Side-chain replacements in a nanobody against a helix-turn-helix protein

The target is a helix-turn-helix domain protein from Planctomycetota, and the sequence used may be a single domain of it.

Target sequence: MPKLSQYLTIKEAAEYLGVSQNTLRNWGRDQKIPMHRNPINGYRLFRKSDLDEILNATGQPVTAKYGTKPR

Starting nanobody: QVQLQESGGGLVQAGGSLRLSCAVSGSTGLILSLDWYRQAPGKQRELVASLGHFYGASYADSVKGRFTITRDNAKNTVYLQMNSLKPEDTAVYYCHADRLVYRGRLHTEDYWGQGTQVTVSS

Predicted structure:
Amino acid sequence: MPKLSQYLTIKEAAEYLGVSQNTLRNWGRDQKIPMHRNPINGYRLFRKSDLDEILNATGQPVTAKYGTKPR
Amino acid sequence: QVQLQESGGGLVQAGGSLRLSCAVSGSTGLILSLDWYRQAPGKQRELVASLGHFYGASYADSVKGRFTITRDNAKNTVYLQMNSLKPEDTAVYYCHADRLVYRGRLHTEDYWGQGTQVTVSS
Repeated sequence: MPKLSQYLTIKEAAEYLGVSQNTLRNWGRDQKIPMHRNPINGYRLFRKSDLDEILNATGQPVTAKYGTKPR
Repeated sequence: QVQLQESGGGLVQAGGSLRLSCAVSGSTGLILSLDWYRQAPGKQRELVASLGHFYGASYADSVKGRFTITRDNAKNTVYLQMNSLKPEDTAVYYCHADRLVYRGRLHTEDYWGQGTQVTVSS
């Protein structure tokens, strides 16, 4: 079960992956990468561990700069 | 680059079984999914089964309980086991890969096999 402290907003996740927010929105919609919803406001959330896995698998560095941010 | 080569298609009587194979070769990146699509004459191509990196196996309603998608990582091959075949399963079956790669920026790339014919006689 993921901790809420390990989620990024769409803006943070897009910046972390180096893609536009629209690209990331489309990838979540098309189930290319896991996308979750904030249970309070319904906004898109992305688990940092999934994003790190993407970066690692594509030869990109991962960082600890981004932490979990609920909402 | 990802290359996909299907095999295992053929003619089979209704009620029979076939196993399709798709050999996967190529370079790095993340394979987001390995999928089987099918296209019958005069119909749109439809997703039959998907094996997702993040979400596991999923199936179209029309094949649930009859078809099974699996992967043998040692052989770098994905399979579609098709049981209890029906004439309406007749189609060209395509292996498909959705790949995420870095080329100055993260991009998705789609790869398709050339297809293998499955014909189910009544």

The site combines the target's helical residues L17, W27, D50, E53, I54, L55, A57 and T58 with its loop residues V19, Q31, K32, I33, P34 and Q60. Numbering runs sequentially along each chain, without an antibody scheme. Replacements are always in the nanobody, and each mutant is built from, and compared with, the best design so far. All structures and binding effects here are computed, not measured.

1. The first replacement is F54→W in CDR2, where phenylalanine rests against the target's P34, D50 and I54. The mutant is predicted to bind more tightly, and W54 is carried forward. Tryptophan keeps the contact with P34 and otherwise leans on the target's E53. Its broader ring probably covers the surface around the proline better.

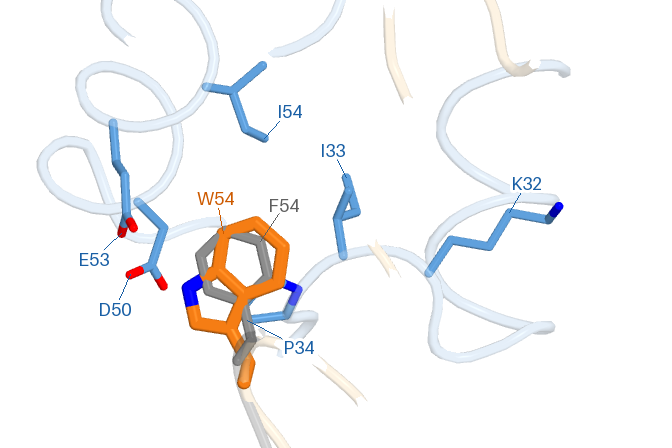
F54→W near the target's P34, D50, E53 and I54, with the old side chain gray, the new one orange and target residues blue. The close-ups each come from a single predicted structure, whose polar contacts are dashed; the text follows the consensus of the predictions, so the two can differ.

2. This mutant combines G29→A, Y55→H and H107→Y. Beforehand, G29 grazes the target's A57, Y55 lies against its Q31, and H107 brushes its W27. Predicted binding is much weaker. The new residues keep the same partners, so the contacts neither explain the drop nor single out a replacement.

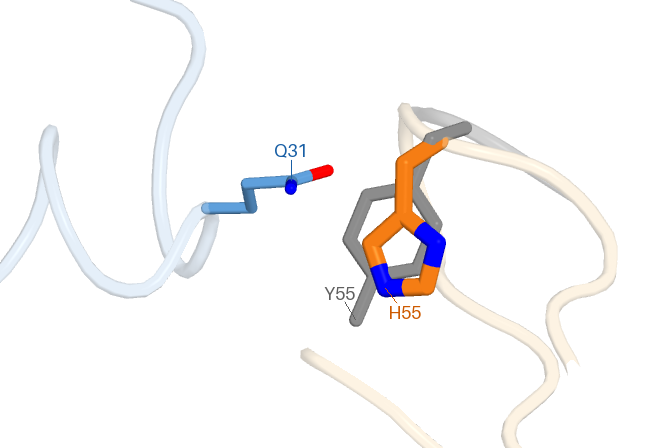
Y55→H beside the target's Q31.

3. W54→L puts a branched aliphatic side chain in place of the ring that meets the target's P34 and E53. The predicted effect is strongly negative. No reliable bound arrangement emerges, so there are no new contacts to inspect. Leucine is also hydrophobic, which suggests that this position needs a broad, flat surface as well.

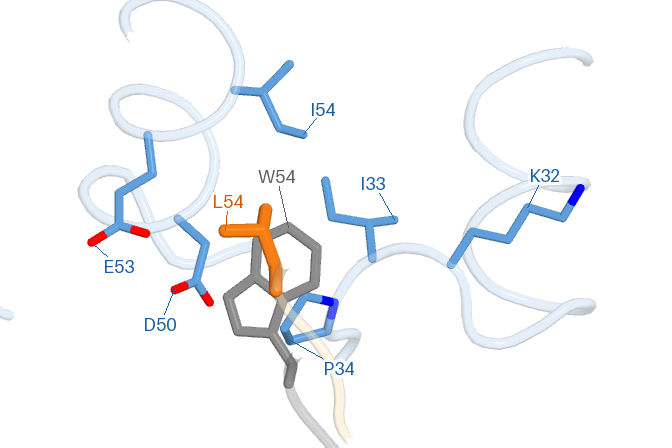
W54→L with the target's K32, I33, P34, D50, E53 and I54.

4. L32→M alters the CDR1 leucine that sits against the target's K32. The mutant ranks worse. Methionine still meets K32, while the nanobody's W54 picks up a contact with that lysine and a hydrogen bond to the target's E53. Added contacts evidently need not help, and the compact leucine may simply fit better than a longer chain.

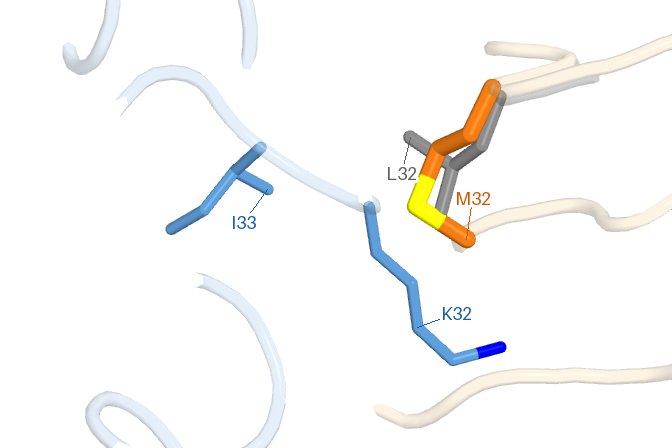
L32→M next to the target's K32 and I33.

5. In CDR3, V101→T changes a valine that only skims the target's T58. Predicted binding is essentially unchanged, and valine stays. Threonine has a similar shape and makes the same faint contact, so its hydroxyl probably has little to gain or lose here.

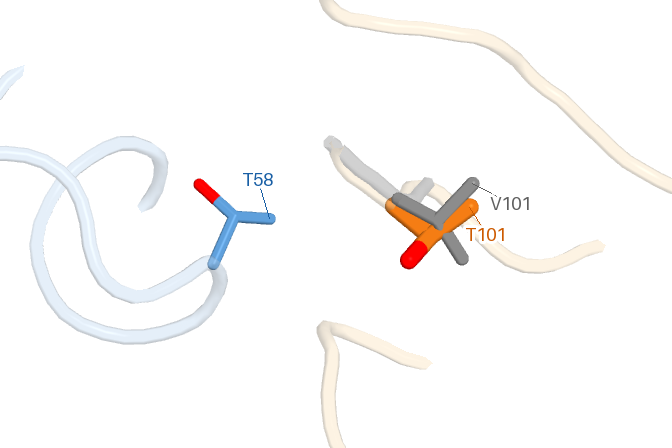
V101→T near the target's T58.

6. H53→L, W54→F and G104→A come together. The nanobody's H53 hydrogen-bonds to the target's E53, W54 touches P34 and E53, and G104 has no consistent partner. This is expected to be a far weaker binder, and its placement on the target is uncertain. Leucine cannot make the histidine's hydrogen bond, and phenylalanine reverses an earlier gain. Both may contribute, and an effect of alanine on the loop cannot be excluded.

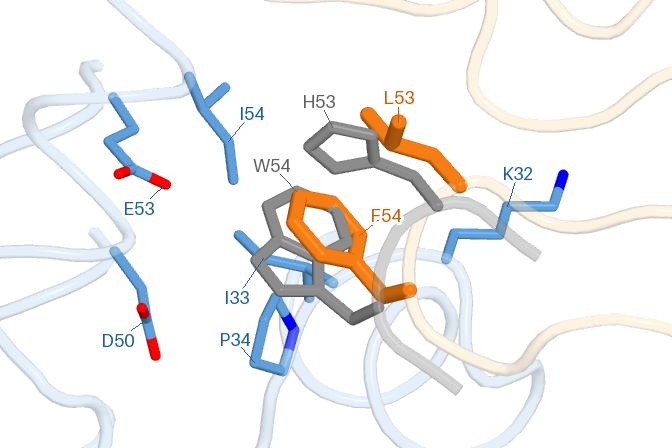
W54→F and H53→L with the target's K32, I33, P34, D50, E53 and I54.

7. Next are L30→W, W54→Y and D98→Y. L30 lies on the target's I54 and A57, W54 meets its P34 and E53, and D98 forms a salt bridge with its K32. The mutant ranks far worse, with no dependable model of the complex. Removing a charge pair, crowding a helix surface and shrinking the ring at 54 are all plausible causes, but they cannot be separated here.

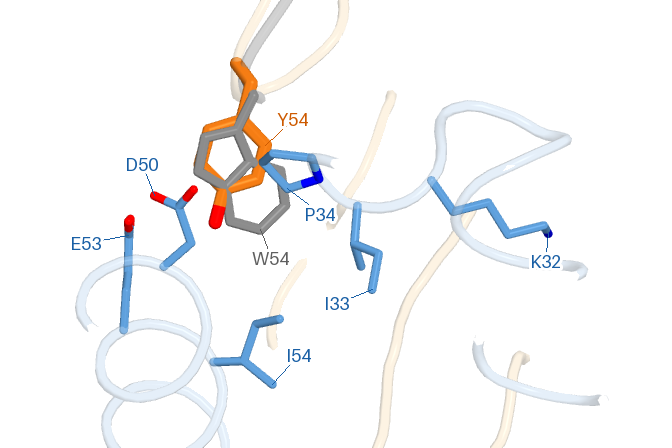
W54→Y, overlaid on the earlier design's pose, with the target's K32, I33, P34, D50, E53 and I54.

8. L32→Y tries an aromatic ring in place of the leucine beside the target's K32. The predicted effect is negative. Tyrosine keeps that contact, the nanobody's L30 reaches the target's E53, and W54 and Y55 hydrogen-bond to the target backbone at K32 and M35, respectively. However, the salt bridge from D98 to K32 disappears. Taken with methionine, this suggests that longer side chains at 32 unsettle the fit around the lysine.

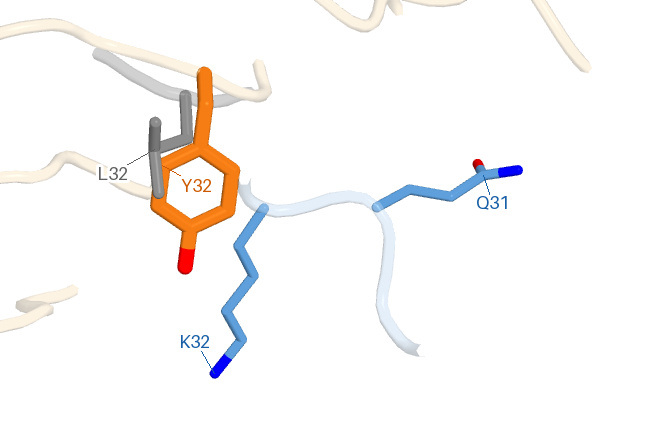
L32→Y beside the target's Q31 and K32.

9. L100→M changes a CDR3 leucine that nestles against the target's W27 and I54. Predicted binding is stronger, and the design with W54 and M100 becomes the best so far. Methionine keeps W27 and trades I54 for T58. Its flexible, sulfur-containing chain may settle against the tryptophan ring more easily. The same exchange was unfavorable at 32, so its value depends on the surroundings.

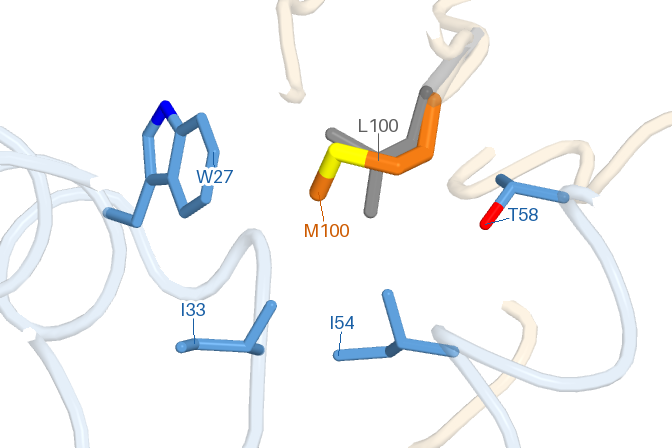
L100→M among the target's W27, I33, I54 and T58.

10. H107→V replaces the histidine that lightly touches the target's W27. The mutant ranks about the same and is not kept. Valine is just as peripheral, although W54 loses a contact with the target's D50 and M100 loses its contact with T58. Position 107 probably contributes little.

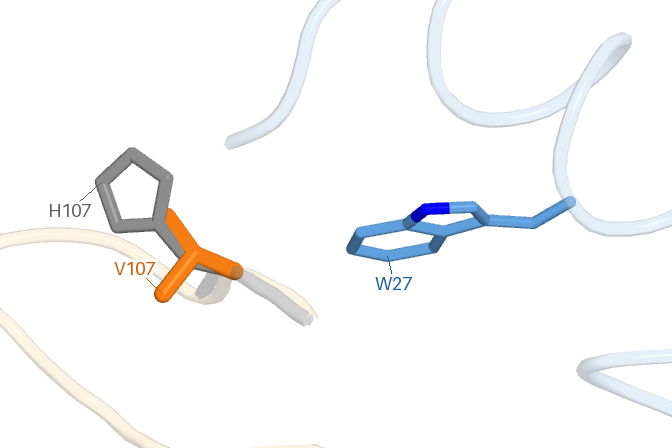
H107→V near the target's W27.

11. This mutant carries G29→D, L30→I and Y102→W. G29 sits at the edge of the target's A57, L30 covers its I54 and A57, and Y102 leans on its Q60. It is predicted to bind much more weakly. D29 grazes A57 and T58, I30 adds the target's E53 to leucine's partners, and W102 leaves Q60 for the target's Y66. A new negative charge near an acidic helix, or a displaced CDR3, could be responsible, but no replacement is isolated.

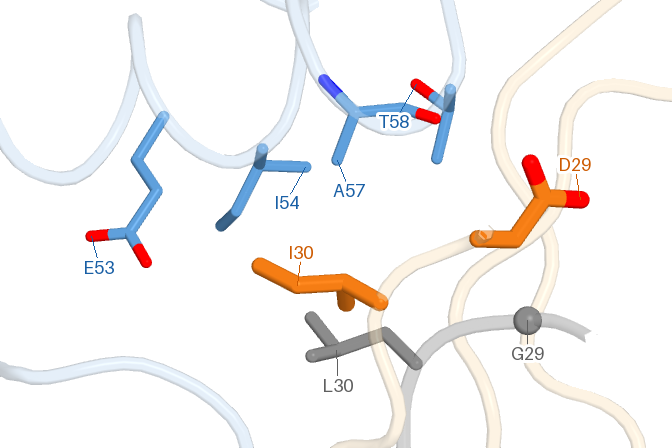
L30→I and G29→D with the target's E53, I54, A57 and T58.

12. Y55→F, Y102→W and L106→F are made together. Y55 contacts the target's Q31, Y102 its Q60, and L106 its L17, I54 and T58. The predicted effect is neutral, and none is retained. F55 extends to the target's I33 and P34, W102 stays on Q60, and F106 spreads to the target's L55 and Q60, while M100 loses T58. Wider coverage brings no net benefit, perhaps because gains and losses cancel. W102 is tolerated in this company, so it need not explain the previous result.

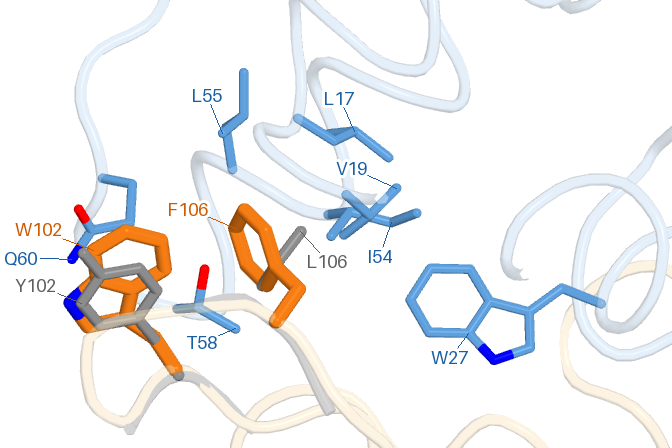
L106→F and Y102→W with the target's L17, V19, W27, I54, L55, T58 and Q60.

13. W54→Y is now tested alone. In the best design so far, the tryptophan lies across the target's I33, P34, D50 and I54. The mutant is expected to be a weaker binder. Tyrosine touches the target's K32, I33 and P34 and hydrogen-bonds to its E53, but leaves D50 and I54. Elsewhere, L106 gains the target's W27, T108 hydrogen-bonds to K32, and H53 no longer packs against E53. As with phenylalanine, a single ring seems to fill this spot less well than tryptophan's fused rings.

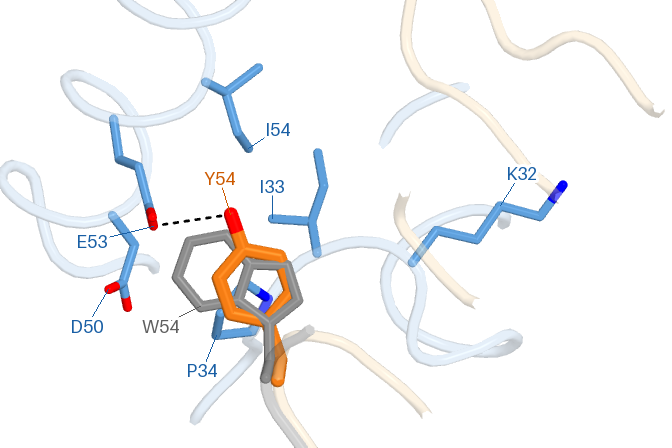
W54→Y with the target's K32, I33, P34, D50, E53 and I54.

14. W54→F is combined with D98→S and M100→V. W54 covers the patch around the target's P34, D98 pairs with its K32, and M100 touches its W27 and T58. Predicted binding is far weaker. F54 keeps the patch and adds E53, S98 hydrogen-bonds to K32, V100 meets the target's W27, I54 and T58, and Y55 gains I33 and P34. Contacts remain plentiful, but two favored side chains have shrunk and a salt bridge has become a hydrogen bond with an uncharged serine. These changes may add up.

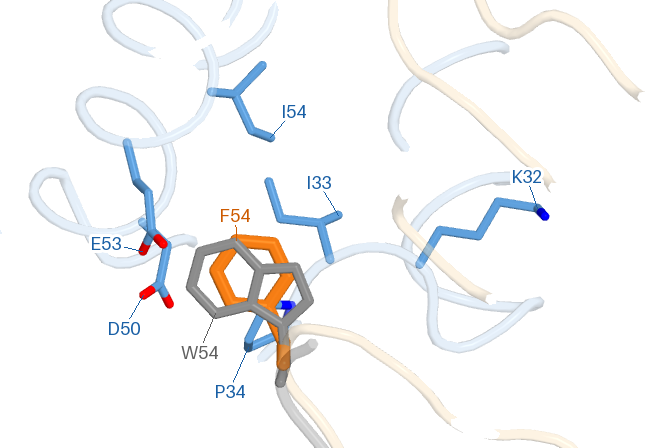
W54→F with the target's K32, I33, P34, D50, E53 and I54.

15. Here the replacements are Y55→R, R99→I and Y102→F. Y55 rests on the target's Q31, R99 has no lasting target contact, and Y102 meets Q60. The predicted effect is positive, and all three are carried forward. R55 only brushes Q31, I99 still lacks a steady partner, and F102 holds Q60 without a hydroxyl. T108 gains a hydrogen bond to the target's K32, while M100 loses T58. A subtle change in CDR3 shape is a possible reason, but the contacts credit no single replacement.

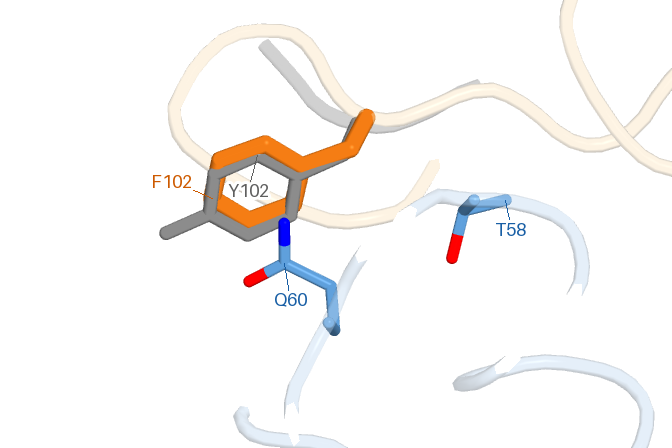
Y102→F beside the target's T58 and Q60.

16. G52→N adds a side chain at a CDR2 position with no regular target contact. The ranking hardly moves, so glycine stays. N52 hydrogen-bonds to the backbone of the target's Q31. W54 gains a hydrogen bond to the backbone of the target's K32 and a contact with E53, but gives up its hydrogen bond to D50. These exchanges may offset one another.

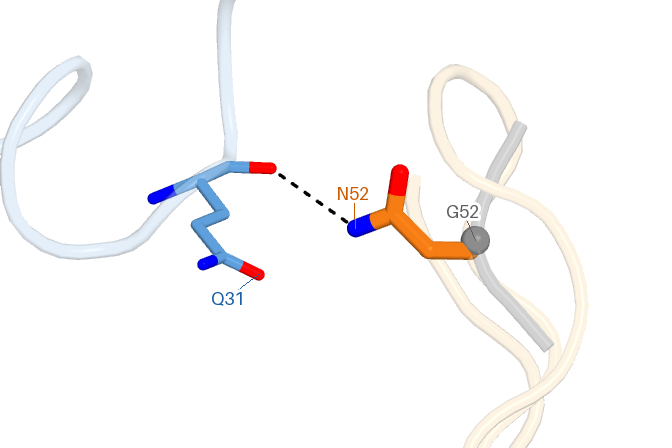
G52→N near the target's Q31.

The best design overall is mutant 15, carrying F54→W, Y55→R, R99→I, L100→M and Y102→F. It is predicted to bind far more tightly than the starting nanobody, and its interface is modelled with confidence.

Final nanobody: QVQLQESGGGLVQAGGSLRLSCAVSGSTGLILSLDWYRQAPGKQRELVASLGHWRGASYADSVKGRFTITRDNAKNTVYLQMNSLKPEDTAVYYCHADIMVFRGRLHTEDYWGQGTQVTVSS

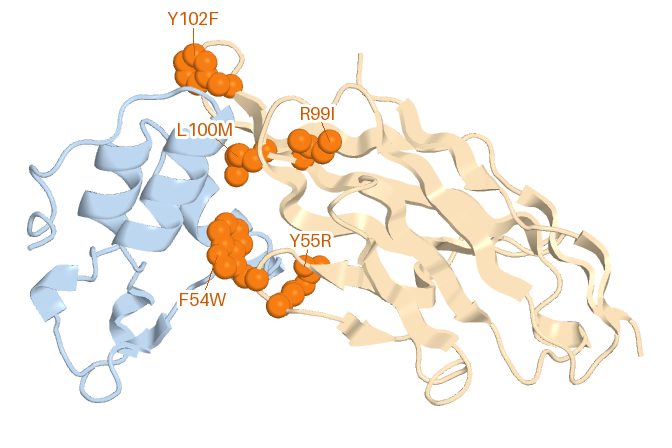
The whole final complex, with the target pale blue, the nanobody pale orange and side chains that differ from the start as orange spheres.

Against this target, the predictions favor a broad aromatic ring at nanobody position 54, where tryptophan covers the target's I33, P34, D50 and I54 and can hydrogen-bond to D50. They prefer methionine to leucine at 100, against the target's W27, and a compact leucine at 32, beside its K32. These preferences have the firmest support, because they come from single replacements.

The favored design also surrounds the target's K32 with an acidic D98 and a hydrogen-bonding T108, and offers H53 as a polar partner to its E53. The nanobody's L30 and L106 cover the hydrophobic helix surface around the target's I54, and F102 rests on Q60. The evidence here is less direct, since these positions change only in combinations or, for T108, not at all. Positions 52, 101 and 107 tolerate the replacements tried singly.

The predictions argue against smaller side chains at 54 and longer ones at 32, and suggest caution in removing the polar groups at 53 and 98. They give no reason to pursue extra contacts for their own sake.